# Side-chain swaps in a minibinder for Nocardia PTS glucose transporter subunit IIA

A loop methionine, with a proline and a valine close by, marked one side of the binding site on subunit IIA of the Nocardia PTS glucose transporter. The rest of the site combined nonpolar strand residues with histidines, a lysine and loop aspartates.

Target sequence: MTIRITAPLDGRAVPLSEVPDPVFSAEMVGSGVAVEPLDTYAATTVVAPVSGTIVKLHPHAAVIVTGNGTGVLLHVGIDTVGKPELFERNAVAGMYVTVGEPLITFSPNEIRRQGLSAAVPVVIMDTAPGSVRDPHLGPVTKGSVLFSF

Starting minibinder, 92 residues: MSDLFEEMRDLVDEARELGFGDIDLDGEAVEEDGEVVLLFNMEGEERIISQDEIERFMEVLKNLTKDQLVNKLMDFMILKFFSPDDEEERRR

Every structure and binding effect described here was computed, and nothing was measured.

In the starting model, the binder's second helix lay against target Pro22, Val23 and Met28, while its third helix ran from target Asp21 and Asp79 to the strands bearing target Lys56, His58 and Val63. Each mutant was built from and compared with the template, the best design so far. Residues belong to the binder unless marked as the target's.

## Glu45 to Met, Phe76 to Leu, Phe81 to Leu

Predicted binding was weaker with these swaps. On the third helix, Phe76 had rested against target Val23 and Met28, and Phe81 against target Lys56, which Glu45 grazed. The mutant could not be placed reliably, so the loss of broad aromatic surfaces was only a possible cause.

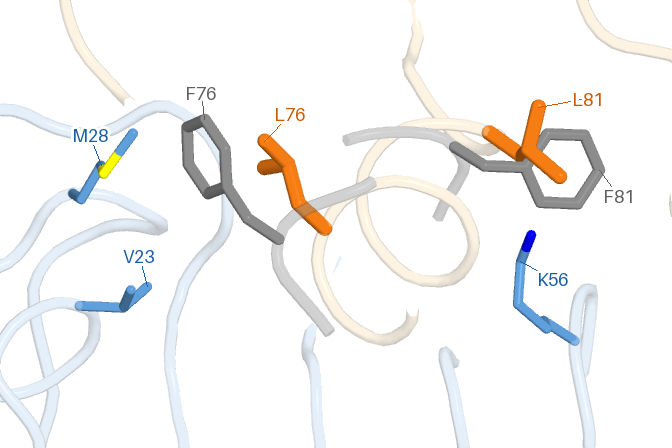
Phe76 to Leu and Phe81 to Leu by target Val23, Met28 and Lys56, with old side chains gray, new ones orange and target residues blue. Here and below, any dashes link polar atoms that lie close in one sampled model; the description keeps to bonds found in a majority of the models.

## Leu61 to Phe, Phe82 to Glu

This mutant was inferior by the score, and its position was uncertain. Leu61 had touched target Pro22 and Val23, while Phe82 had covered a patch including target Ala61, Val63, Leu73 and Met125. A carboxylate would probably be costly to bury there.

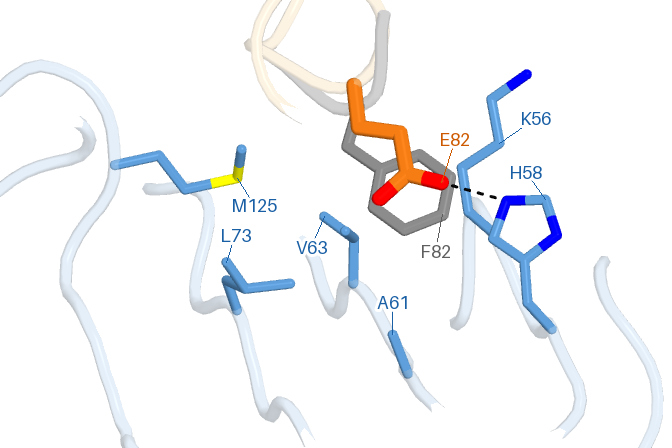
Phe82 to Glu among target Lys56, His58, Val63 and Met125.

## Phe57 to Asn, Pro84 to Val

These swaps were expected to hurt greatly. Phe57 had met target Val23, and Pro84, just beyond the third helix, target Met125. No dependable complex emerged, though losing an aromatic ring and proline's backbone restraint might both have mattered.

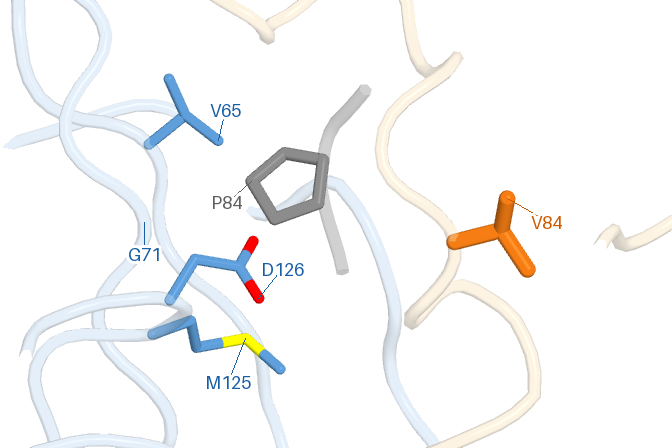
Pro84 to Val, overlaid on the template's pose, near target Val65 and Met125.

## Leu61 to Ile, Phe82 to Ala

Predicted binding was essentially unchanged, and the template stayed. Ile61 only brushed target Val23, and Ala82 kept just target Lys56 and Val63 from the ring's broad patch. New contacts, including Phe20 with target Val81 and Phe57 with target Met28, may have compensated. The ring at position 82 appeared dispensable.

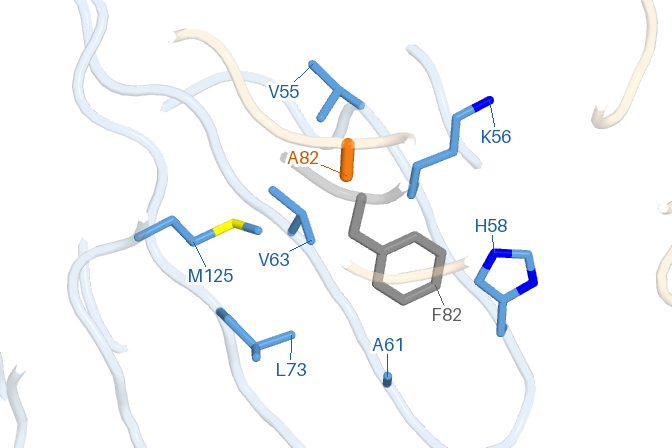
Phe82 to Ala beside target Lys56, His58 and Val63.

## Arg56 to Asn, Lys72 to Arg, Leu79 to Tyr

By the score, this combination was inferior. Lys72 had formed salt bridges with target Asp21 and Asp79, while Arg56 had leaned on target Met28 and Leu79 on target Leu73. Without a trustworthy model of the mutant, the cause remained open.

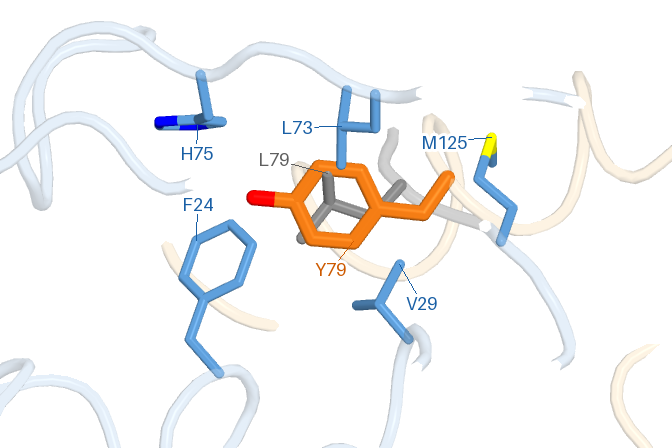
Leu79 to Tyr near target Phe24, Val29 and Leu73.

## Asn71 to Tyr, Asp75 to His, Phe82 to Met

Predicted binding was stronger, and this mutant became the template. Asn71 had lacked a steady partner, whereas Tyr71 lay against target Asp79 and hydrogen-bonded to its backbone. Binder His75 preserved the hydrogen bond to target His75 and the contact with target Val81, while Met82 retained target Lys56, Ala61 and Val63. Tyrosine's reach and the removal of a negative charge near target Asp79 were both plausible contributors.

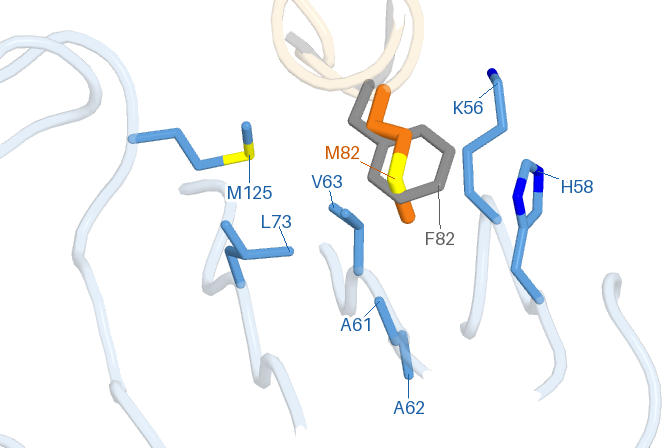
Phe82 to Met against target Lys56, Ala61 and Val63.

## Phe57 to Trp, Val60 to Arg

This pair was far inferior by the score. Val60 had nestled among target Pro22, Ala26 and Met28, with Phe57 also on that methionine. Larger side chains may have crowded this loop, although the mutant's placement was too uncertain to tell.

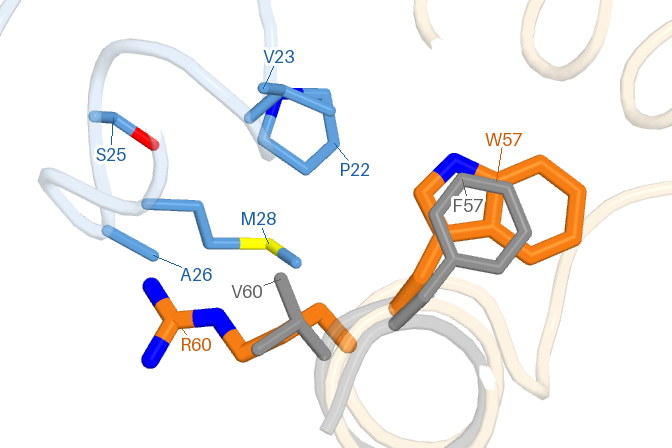
Phe57 to Trp and Val60 to Arg by target Pro22, Ala26 and Met28.

## Ile23 to Thr, Asp85 to Leu

These loop swaps were expected to help greatly, and both entered the template. Leu85 settled against target Asp126, where Asp85 had made no lasting contact, so relief of repulsion between acids was a reasonable inference. Thr23 gave up isoleucine's faint contacts with target His58 and Val81. Elsewhere, Glu43 gained a hydrogen bond to target His58, and binder His75 switched its bond from target His75 to target Asp79.

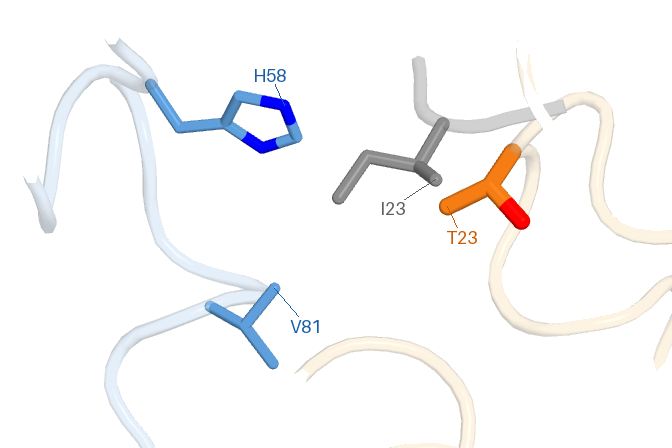
Ile23 to Thr near target His58 and Val81.

## Glu53 to Tyr, His75 to Met

The result was weaker predicted binding. His75 had hydrogen-bonded to target Asp79 and touched target Val81, but Met75, whose side chain has no donor, merely grazed the aspartate. Tyr53 stayed marginal, making the lost histidine the likelier cause.

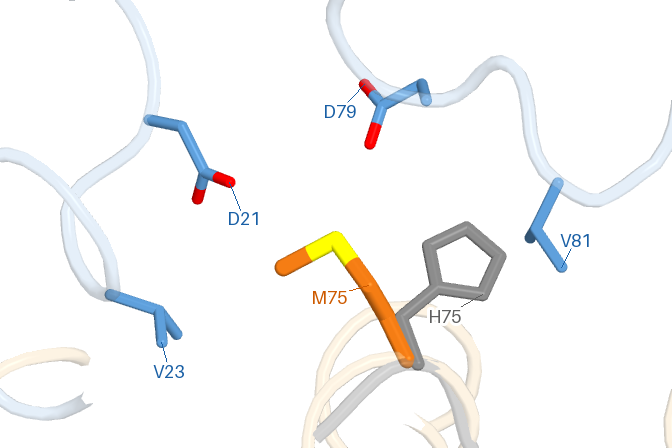
His75 to Met beside target Asp79 and Val81.

## Glu45 to Leu, Glu53 to Arg, Lys72 to Arg

Predicted binding was much weaker, with no credible arrangement of the complex. Glu45 had formed a salt bridge with target Lys56, which leucine could not replace. The arginines might also have disturbed the fit at target Met28 or at target Asp21 and Asp79.

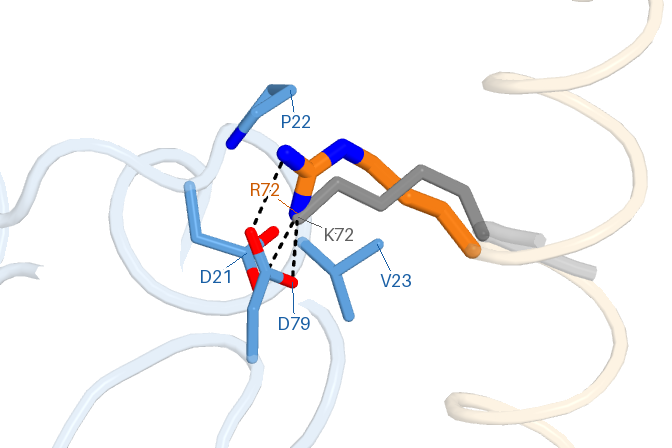
Lys72 to Arg near target Asp21, Val23 and Asp79.

## Lys72 to Arg, Ser83 to Asn

The mutant was markedly inferior by the score. Yet Arg72 still bridged target Asp21 and Asp79, and Asn83 kept serine's hydrogen bond to target Asp126. Lys80 lost its salt bridge to that aspartate, but the contacts did not explain so large a decline.

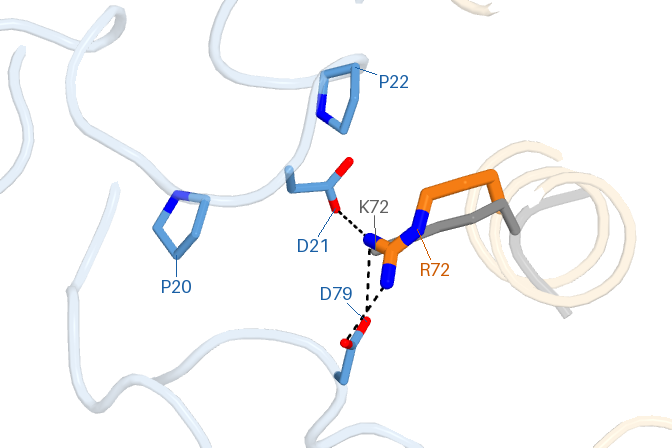
Lys72 to Arg with target Asp21, Pro22 and Asp79.

## Pro84 to Lys, Leu85 to Ala

Together, these swaps were expected to hurt badly. Lys84 abandoned proline's contacts with target Val63 and Val65, and Ala85 touched target Lys56 instead of target Asp126. Binder Asp86 and Glu87 now approached that aspartate, suggesting a rearranged loop that brought like charges together.

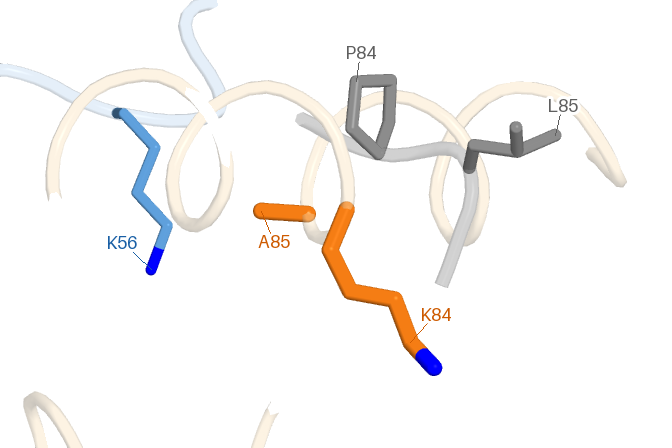
Pro84 to Lys and Leu85 to Ala by target Lys56, with the template overlaid on the mutant's pose.

## Arg56 to Glu, Met82 to Ala

Far weaker predicted binding followed. Glu56 still met target Met28 but lost arginine's hydrogen bond to the backbone of target Ala26, while Ala82 scarcely reached the strands. Alanine had been tolerated at position 82 earlier, so either Glu56 or the changed surroundings probably made the difference.

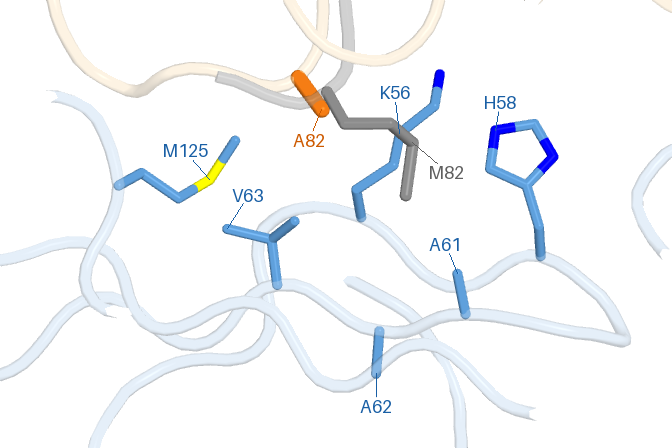
Met82 to Ala facing target Lys56, His58, Ala61 and Val63.

## Asn63 to Gly, Lys80 to Val

This mutant was superior by the score and became the template. Neither new residue touched the target steadily, and Lys80's salt bridge with target Asp126 disappeared, so contacts did not account for the gain. Glycine may have eased the turn between the second and third helices.

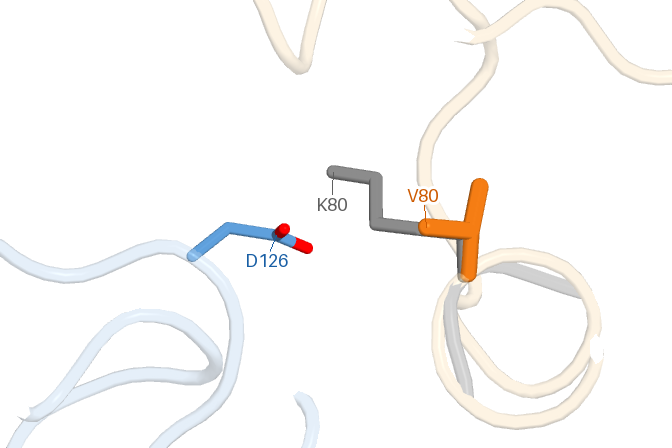
Lys80 to Val near target Asp126.

## Glu31 to Val, Ile78 to Glu, Phe81 to Ala

These swaps were expected to hurt. Ile78 had covered target Val81, and Phe81 target Lys56 and His58, but their replacements made only glancing contact. Position 31 had no steady partner in either form, which pointed to lost nonpolar packing along the third helix.

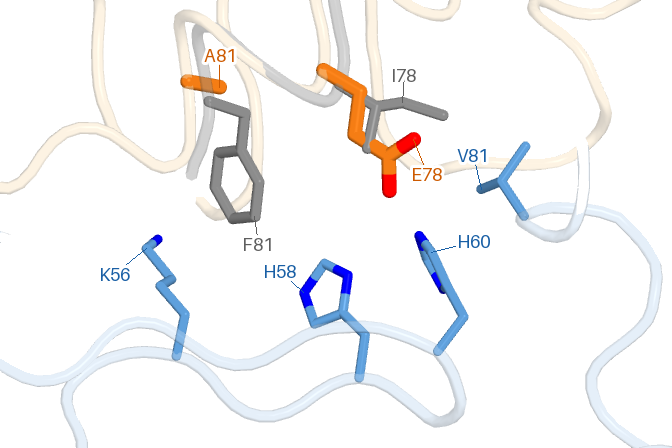
Ile78 to Glu and Phe81 to Ala by target Lys56, His58 and Val81.

## Phe57 to Val, Met82 to Thr, Leu85 to His

By the score, the mutant was greatly inferior, and its binding mode was unresolved. Phe57 had only skimmed target Met28, but Met82 had spanned the strand patch and Leu85 had adjoined target Asp126. More polar replacements may have fitted those two places poorly.

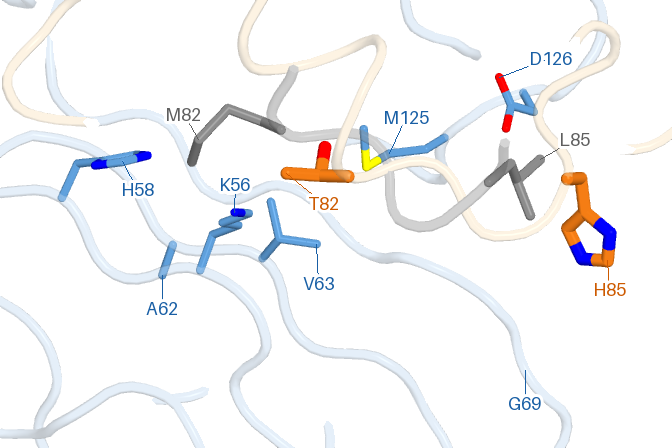
Met82 to Thr and Leu85 to His near target Lys56, Val63 and Asp126.

## Phe20 to Tyr, Phe40 to Tyr, Val60 to Ile

Predicted binding became far weaker, leaving no reliable pose. Neither phenylalanine had steadily touched the target, so the added hydroxyls might have unsettled the binder's own fold. Alternatively, isoleucine overfilled valine's place among target Pro22, Ala26 and Met28.

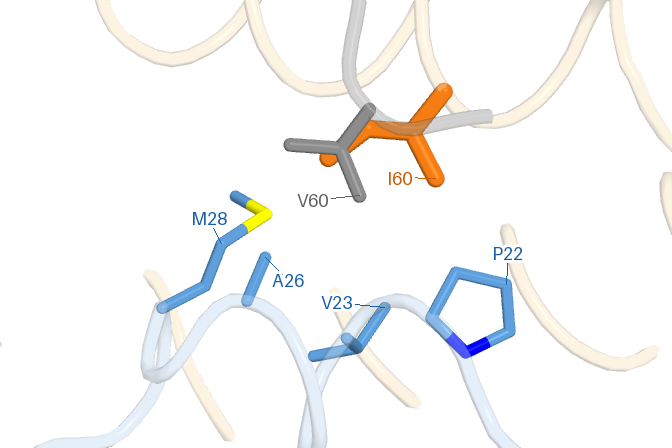
Val60 to Ile, overlaid on the template's pose, by target Pro22, Ala26 and Met28.

## Val60 to Leu, Pro84 to Trp

This pair was expected to hurt severely. Leu60 kept target Pro22 and Ala26 but lost target Met28. Trp84 gave up proline's contact with target Val65, and Ser83 lost its hydrogen bond to target Asp126. Extra bulk seemed to disturb both regions.

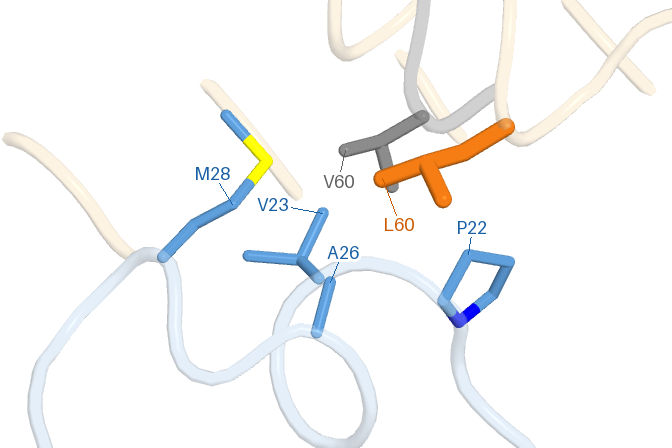
Val60 to Leu among target Pro22, Ala26 and Met28.

## The resulting design and what the predictions favored

The best design carried Ile23 to Thr, Asn63 to Gly, Asn71 to Tyr, Asp75 to His, Lys80 to Val, Phe82 to Met and Asp85 to Leu. It was far superior to the start by the score, and its interface was confidently predicted.

Final sequence: MSDLFEEMRDLVDEARELGFGDTDLDGEAVEEDGEVVLLFNMEGEERIISQDEIERFMEVLKGLTKDQLVYKLMHFMILVFMSPLDEEERRR

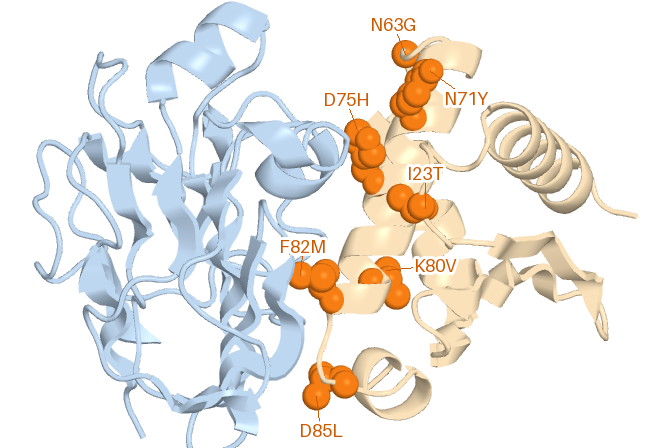
The final complex, with the target pale blue, the binder pale orange and side chains changed from the start as orange spheres.

Because swaps always came in groups, each preference remained an inference. Along the third helix, the predictions favored Tyr71, Lys72 and His75 as hydrogen-bond donors or a countercharge around target Asp79. Nonpolar side chains followed: Phe76 on target Val23 and Met28, Ile78 on target Val81, Leu79 on target Phe24 and Val29, and Phe81 and Met82 over target Lys56 and His58. Binder Glu45 and Glu43 supplied polar partners for that lysine and histidine.

At the target's methionine loop, the predictions favored a compact Val60, with Phe57 retained and Arg56 bonding to the target backbone. Beyond the third helix, they favored Ser83, a rigid Pro84 and an uncharged Leu85 near target Val65 and Asp126. They disfavored acids beside that aspartate, polar residues at position 82, and every mutant that enlarged Val60, replaced Phe57 or Pro84, or put arginine in place of Lys72.